The site on this TlpA disulfide reductase family protein from Pseudoteredinibacter posed a mixed chemical problem. Its loops exposed backbone groups able to form hydrogen bonds, next to a patch of nonpolar side chains and a lysine at the rim. A binder had to cover the nonpolar surface without leaving buried polar groups unpaired.

Target sequence: MKTPTFAACVMSILLFSHSLWSSSLDLSHYRGQVVYLDFWASWCVPCKKSFPWMNQIHKKYADKGLNIIAVSVDDSSEAMNSFLDQHPAQFTVIHDQDKTLSSRYPLIGMPTSFLYDTEGKLVGSYPGYNPKTKEKIETQLNTLLIPKPQ

Starting 66-residue minibinder: GDDDEEDLKQYQPDPERMRYLRGKLRRRAERSSEEQRRRDEAEIRRNMRFLGLSERQIEIIMERLA

Backbone model:
């Protein structure tokens, strides 16, 4: 009698590992688009400054395939809505009240953002809102969304 | 100044997350070998690198967790 090959079990484990890595956000919904995923909260003072800037990049790049998704980790919708009343968003806002989405990221502080290319590959992680992260993000967006001359 | 420290002022730690991480590091120091504490610390540092924090910023945060 021939024993089953161990290689088949190993291949199945590796495939599950790749699926788990991609399941932190269902990026198949955004295939063909660049996704800027931003985690924020109403208690986050720097987020007050990043929201107007996100409105600016939304206006600049939305027609070029940028999708901004700003995820609030606030415990209450009242806190989130109070922030949005004073700092309006022209981009998509999601309230992750049960922390299901945010718990899949090793978040320590806010804002924290992630940039995904059109194939759903993570191409950048950006802690905080400061001139260096702002410049890195804008450079990467230009690279991903503005075609280069031949 | 220190550009990393100044930039870190625009990154606001989540108090609940900081309490969790501080507790994790303190519980390991009380109940486990020094080796286990080093593994937990290494994991936290790897996560900070994944988030895009610089090595200087990581050290500042680790000091706050102590």
């Amino acid at each position: 009698m021939k024993t089953p090959t161990f290689a088949a079990c190993v291949m199945s484990i590796l495939l599950f590992s790749h699926s788990l890595w991609s399941s932190s956000l269902d990026l198949s919904h955004y295939r063909g688009q660049v996704v800027y995923l931003d985690f924020w909260a109403s208690w986050c003072v720097p987020c007050k400054k990043s929201f107007p800037w996100m409105n600016q990049i939304h206006k600049k790049y939305a027609d070029k395939g940028l999708n901004i998704i700003a995820v609030s980790v606030d415990d209450s919708s009242e806190a989130m809505n109070s922030f949005l009343d004073q700092h309006p968003a022209q981009f998509t806002v999601i309230h992750d009240q049960d922390k299901t989405l945010s718990s899949r990221y090793p978040l320590i502080g806010m804002p924290t953002s992630f940039l995904y290319d059109t194939e759903g590959k993570l191409v950048g992680s950006y802690p905080g809102y400061n001139p260096k992260t702002k410049e890195k993000i804008e450079t990467q967006l230009n690279t991903l969304l503005i075609p280069k001359p031949q | 100044g220190d550009d990393d420290e100044e930039d870190l002022k625009q990154y606001q730690p989540d108090p609940e997350r900081m309490r969790y991480l501080r507790g994790k590091l303190r519980r390991r120091a009380e109940r486990s070998s020094e080796e286990q504490r080093r593994r937990d610390e290494a994991e936290i540092r790897r996560n900070m690198r994944f988030l895009g924090l610089s090595e200087r910023q990581i050290e500042i945060i680790m000091e706050r967790l102590a």

All structures and outcomes described here were computed, and none was measured in an experiment. In each round, a script made replacements in the baseline, the best binder so far, and they were carried forward only if predicted affinity was higher.

## Round 1

Asp3→Ile replaced a residue in the binder's first helix that formed a salt bridge with target Lys132. Predicted affinity was lower. The variant could not be placed reliably, perhaps because isoleucine offered the lysine no opposite charge.

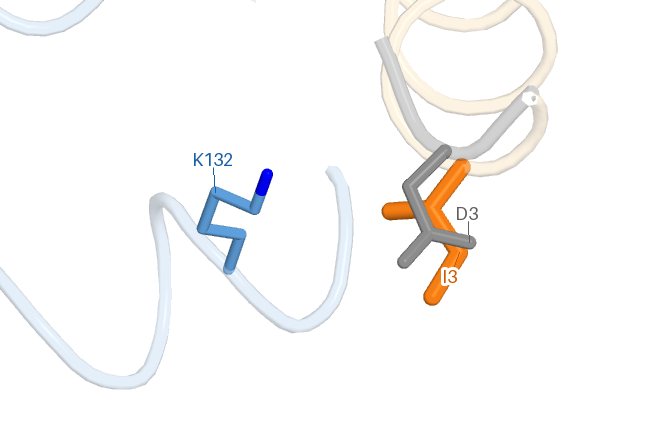
Asp3→Ile beside target Lys132, with the old side chain in gray, the new one in orange and the target in blue. Only one of the repeated predictions is pictured each time, with dashes for its possible hydrogen bonds; the text counts only contacts that most of the models share.

## Round 2

Asp7→Thr + Gln12→Phe altered two polar residues. Asp7 touched target Asn130 and paired with Lys132. Gln12, in the following loop, lay against target Trp43, Cys44 and Pro46 and hydrogen-bonded to the backbone of Trp43, Val45 and Met110. The pair gave lower predicted affinity, with no dependable binding mode. Losing either the charge or the side-chain amide could have been responsible.

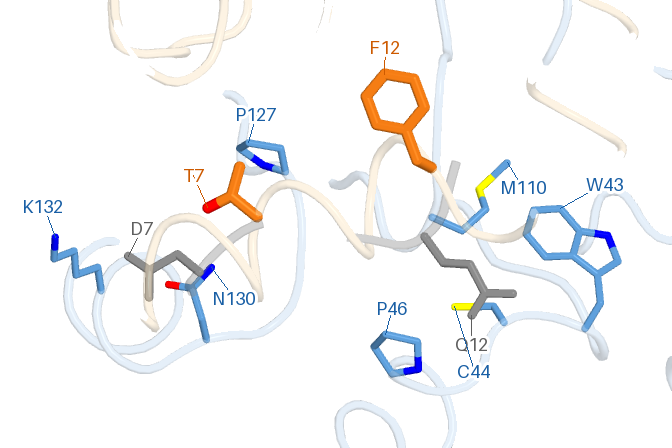
Asp7→Thr + Gln12→Phe, overlaid on the baseline pose near target Trp43, Met110, Asn130 and Lys132.

## Round 3

Leu51→Phe + Leu53→Phe enlarged two nonpolar residues. Leu51, in the third helix, nestled among target Pro106, Leu107, Ile108 and Phe114, while Leu53, in the next loop, met target Pro127. Predicted affinity fell, and placement became uncertain. One or both rings may have fitted poorly.

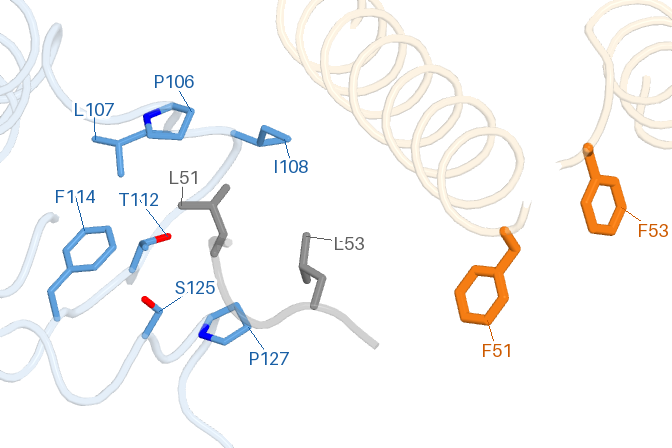
Leu51→Phe + Leu53→Phe, overlaid on the baseline pose near target Ile108, Phe114 and Pro127.

## Round 4

Lys9→Asp + Gln12→Asn reversed a first-helix charge that grazed target Pro46 and shortened the side chain bonded to target Trp43 and Val45. Affinity was predicted to be lower. No convincing complex emerged; asparagine may have fallen short of the target backbone, although the charge reversal could also have contributed.

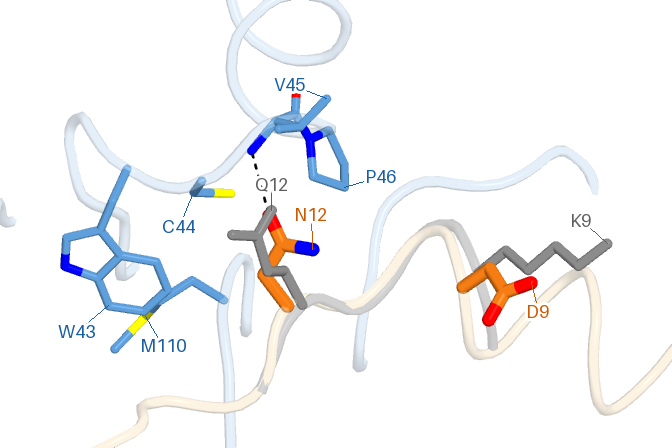
Lys9→Asp + Gln12→Asn near target Trp43, Val45, Pro46 and Met110.

## Round 5

Asp14→Asn neutralized a loop residue that rested on target Trp43 and shared a backbone hydrogen bond with Ile108. Predicted affinity was essentially unchanged, so Asp14 stayed. Asparagine kept both contacts, suggesting that neither needed the charge, although binder Arg17 lost its hydrogen bond to the backbone of target Leu107.

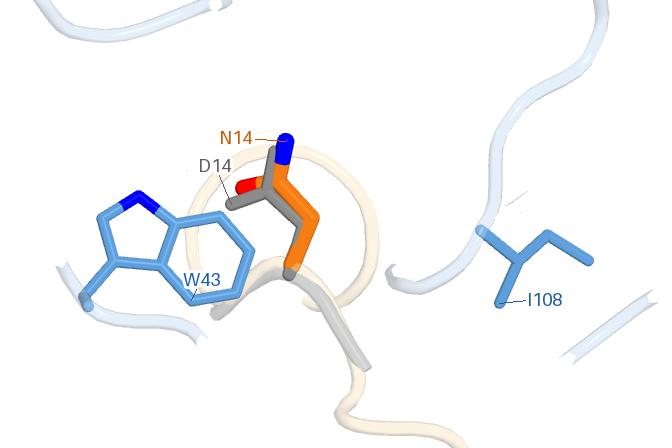
Asp14→Asn beside target Trp43 and Ile108.

## Round 6

Lys9→Arg + Leu53→His changed the residues that brushed target Pro46 and covered target Pro127, respectively. The result was lower predicted affinity and an unresolved binding mode. Polar histidine plausibly suited the proline ring less well than leucine, but its effect was not isolated.

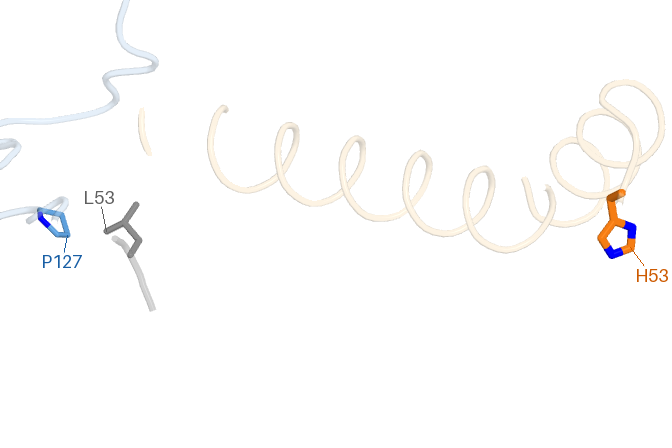
Leu53→His, overlaid on the baseline pose beside target Pro127.

## Round 7

Pro13→Phe replaced a loop residue that only skimmed target Trp43, Ile108 and Gly109. Predicted affinity was higher, and the variant became the baseline. Phe13 lay against target Ile108, which binder Leu21 no longer touched. Binder Tyr11 gained contacts with target Ile108 and Met110 and a hydrogen bond to Thr112. The phenyl ring probably covered nonpolar surface, while removing proline's constraint may have let the loop settle.

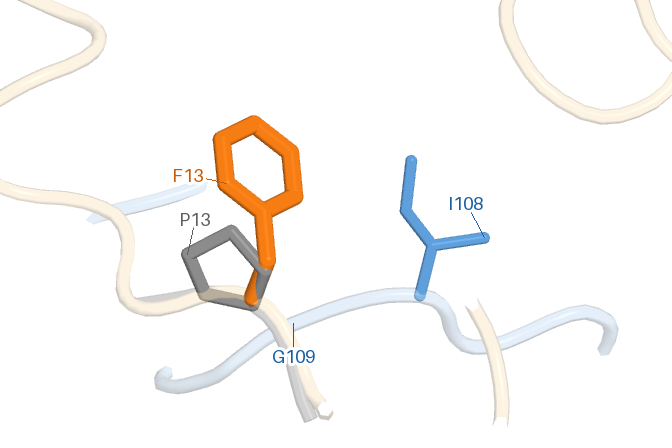
Pro13→Phe beside target Ile108 and Gly109.

## Round 8

Arg17→Gln shortened and neutralized a second-helix residue that now leaned on target Ile108. Predicted affinity was much lower, and the binder had no trustworthy placement. Arginine's length, its positive charge or both may have steadied the interface.

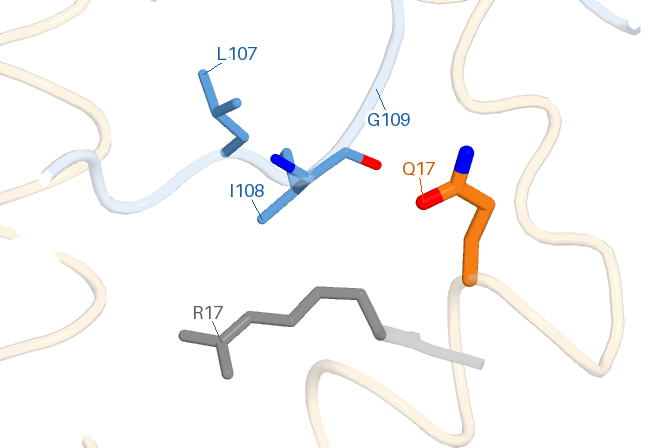
Arg17→Gln, overlaid on the baseline pose near target Leu107, Ile108 and Gly109.

## Round 9

Glu63→Arg reversed a charge in the fourth helix, at a position without lasting target contact. Predicted affinity hardly moved, and the replacement was dropped. Arginine likewise found no regular partner, which probably explained the indifference.

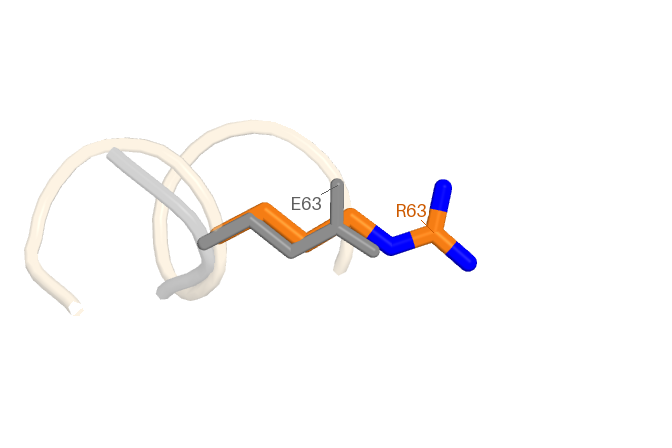
Glu63→Arg, with no target residue near enough to show.

## Round 10

Phe13→Trp enlarged the loop's ring lying against target Ile108. This lowered predicted affinity. Tryptophan still touched Ile108, so the contacts did not explain the decline.

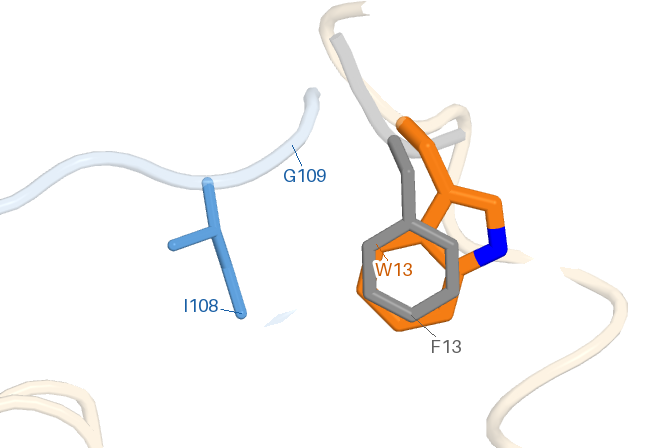
Phe13→Trp beside target Ile108 and Gly109.

## Round 11

Arg17→Gln + Glu30→Gly changed the arginine on target Ile108 and a loop residue with no persistent target contact. Predicted affinity was lower than the baseline's. The binder shifted: Gln17 met target Trp43 and Met110, hydrogen-bonding to the latter's backbone, and binder Glu16 and Tyr20 also reached Trp43. These gains apparently did not offset the losses, which included the backbone bond between binder Gln10 and target Tyr129.

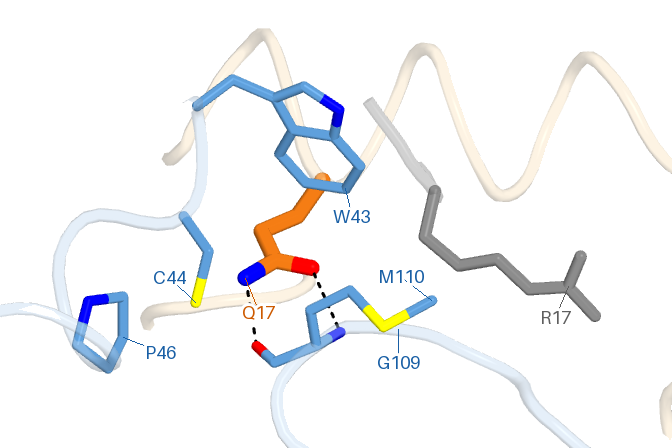
Arg17→Gln near target Trp43 and Met110, with the old binder overlaid on the new pose.

## Round 12

Arg17→Asp + Leu51→Met altered two neighbors of target Ile108, of which Leu51 also touched target Pro106, Leu107 and Phe114. Predicted affinity dropped steeply, leaving no reliable complex. Losing arginine could have sufficed, as in round 8, so methionine's effect remained unknown.

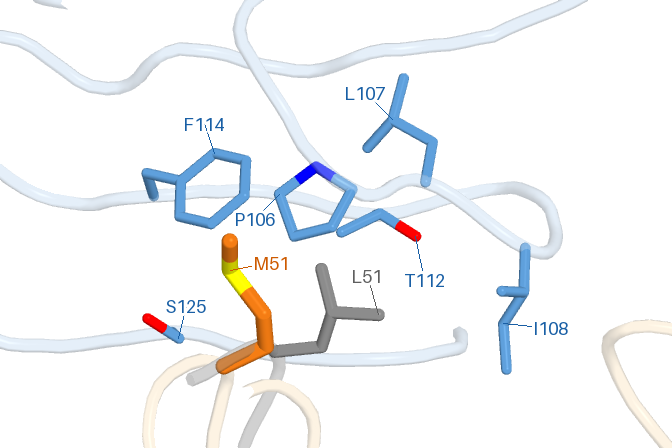
Leu51→Met, overlaid on the baseline pose near target Pro106, Ile108 and Phe114.

## Round 13

Gln12→Phe + Leu51→Val exchanged the amide bonded to target Trp43 and Val45 for a ring, and shortened the leucine reaching target Phe114. Far lower predicted affinity followed, with the binding geometry undetermined. Lost hydrogen bonds and looser nonpolar packing were both plausible causes.

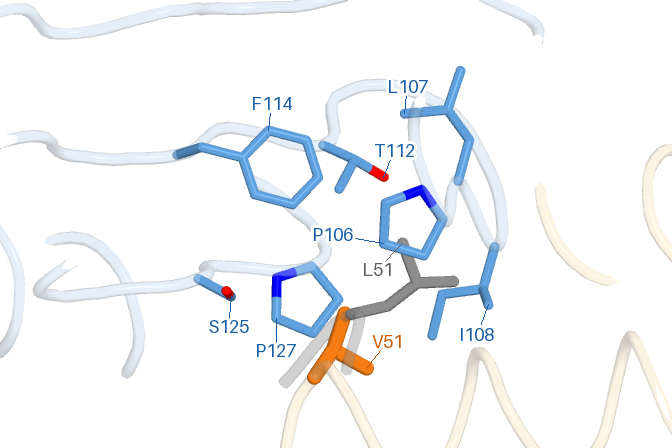
Leu51→Val near target Pro106, Leu107, Ile108 and Phe114.

## Round 14

Leu53→Arg put a charge at the loop position covering target Pro127. Predicted affinity was much lower. No credible arrangement was found, consistent with this surface preferring a compact nonpolar partner, as rounds 3 and 6 had hinted.

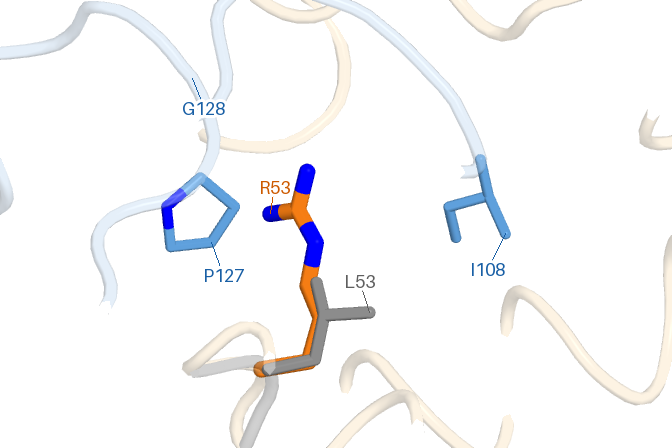
Leu53→Arg near target Ile108, Pro127 and Gly128.

## Round 15

Arg17→Glu reversed the charge of the helical residue resting on target Ile108. The variant had far lower predicted affinity and could not be positioned with confidence. Because neutral glutamine had also fared badly, the absence of arginine seemed a likelier cause than negative charge alone.

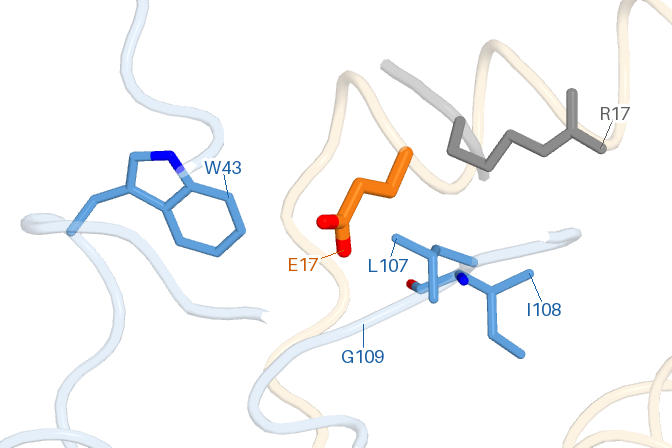
Arg17→Glu, overlaid on the baseline pose near target Trp43, Leu107 and Ile108.

## Round 16

Phe50→Val removed a third-helix ring that contacted target Tyr105, Pro106, Phe114 and Leu122. Predicted affinity declined. Valine kept the position's backbone hydrogen bond to target Ser125 but none of the packing, presumably because it was too short to span the patch.

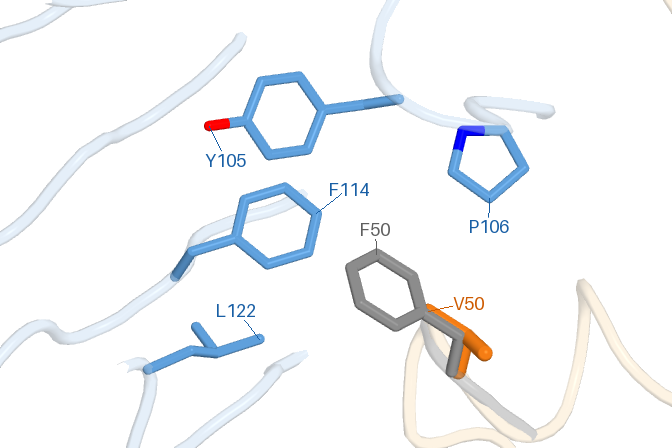
Phe50→Val near target Tyr105, Pro106, Phe114 and Leu122.

## Round 17

Asp7→Ala + Phe50→Val trimmed both the acid contacting target Asn130 and Lys132 and the ring beside target Phe114. Again, predicted affinity was lower. Ala7 merely grazed target Asn130, and Val50 kept only its backbone bond. Binder Gln12 and Leu51 also lost touch with target Cys44 and Phe114, respectively. Valine alone had given a similar outcome, leaving alanine's share unclear.

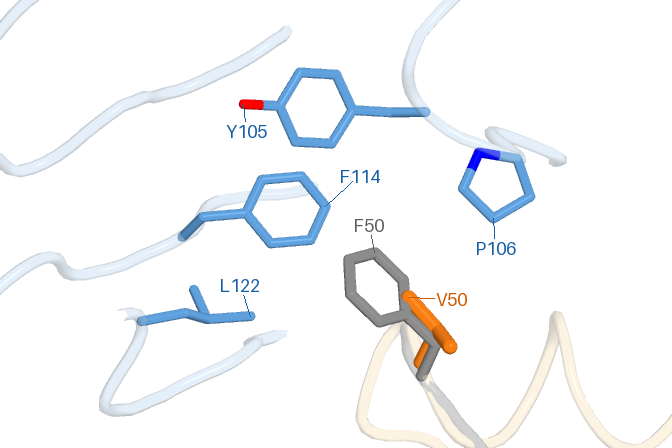
Phe50→Val in the double variant, near target Tyr105, Pro106, Phe114 and Leu122.

## Round 18

Met18→Ile + Glu30→Gly replaced a second-helix residue that brushed target Ile108 and a loop residue lacking a stable target partner. Predicted affinity was much higher, and both replacements joined the baseline. Neither new residue consistently touched the target, so contacts did not explain the gain; an effect on the binder's own conformation was possible. The milder loss in round 11 than in round 8 hinted that glycine helped, but neither replacement was tried alone.

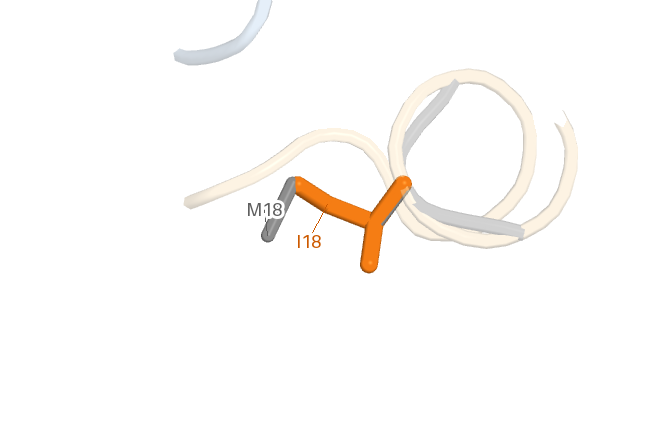
Met18→Ile, with the old binder overlaid on the new pose and no target residue near enough to show.

## Round 19

Gln12→Asp + Leu51→Phe changed the amide bonded to target Trp43 and Val45 and the leucine among target Pro106, Leu107, Ile108 and Phe114. Predicted affinity was far lower. In a shifted complex, Asp12 hydrogen-bonded to target Asn130 instead, and Phe51 left target Leu107 while reaching Thr112, Ser125 and Pro127. Binder Asp7 lost its salt bridge and Gln10 its backbone bond, suggesting that broader packing could not compensate for the disrupted polar contacts.

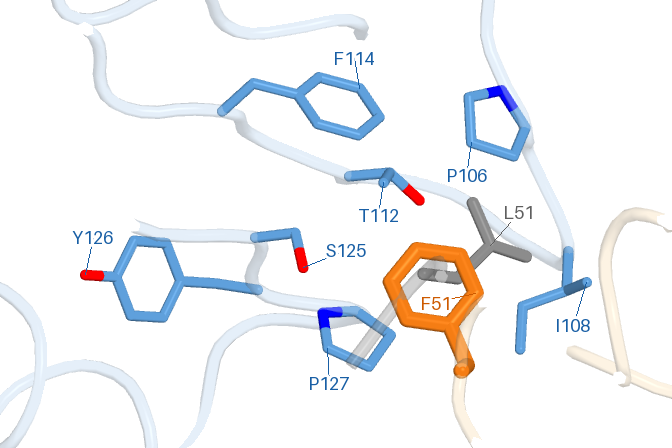
Leu51→Phe near target Pro106, Ile108, Thr112, Phe114, Ser125 and Pro127.

## The resulting design

The best design carried Pro13→Phe + Met18→Ile + Glu30→Gly. Its predicted affinity was much higher than the starting binder's, and its interface was modelled with confidence.

Final sequence: GDDDEEDLKQYQFDPERIRYLRGKLRRRAGRSSEEQRRRDEAEIRRNMRFLGLSERQIEIIMERLA

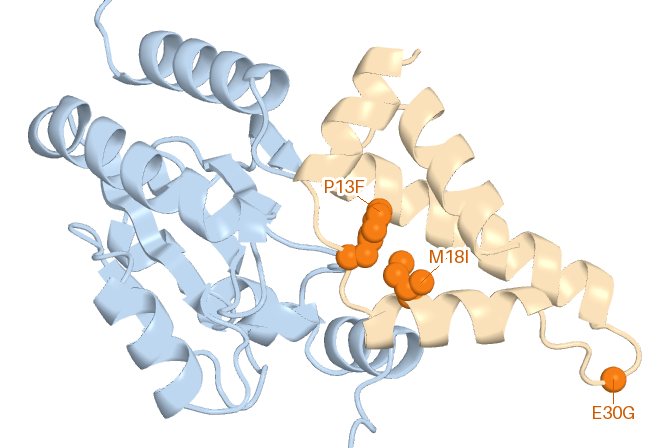
The final complex, with the target in pale blue, the binder in pale orange and the replaced side chains as orange spheres.

The predictions favored a binder whose residues 10, 12 and 14 paired backbone to backbone with target Tyr129, Met110 and Ile108. Along this stretch, binder Tyr11 bonded to target Thr112, and binder Gln12 supplied an amide long enough to reach the backbone of target Trp43 and Val45. Acidic residues in the first helix, finally Asp4 and Asp7, complemented target Lys132.

On the nonpolar surface, the favored binder residues were Phe13 and Arg17 against target Ile108, an aromatic Phe50 and an aliphatic Leu51 over target Pro106 and Phe114, and Leu53 on target Pro127. Binder Ile18 and Gly30 were favored together, despite lacking direct contacts. The predictions argued against replacing binder Arg17, making Asp3 nonpolar, enlarging Phe13, shrinking Phe50 or putting arginine at position 53. Changes to binder Gln12 and Leu51 were also disfavored, although these were tried only alongside other replacements.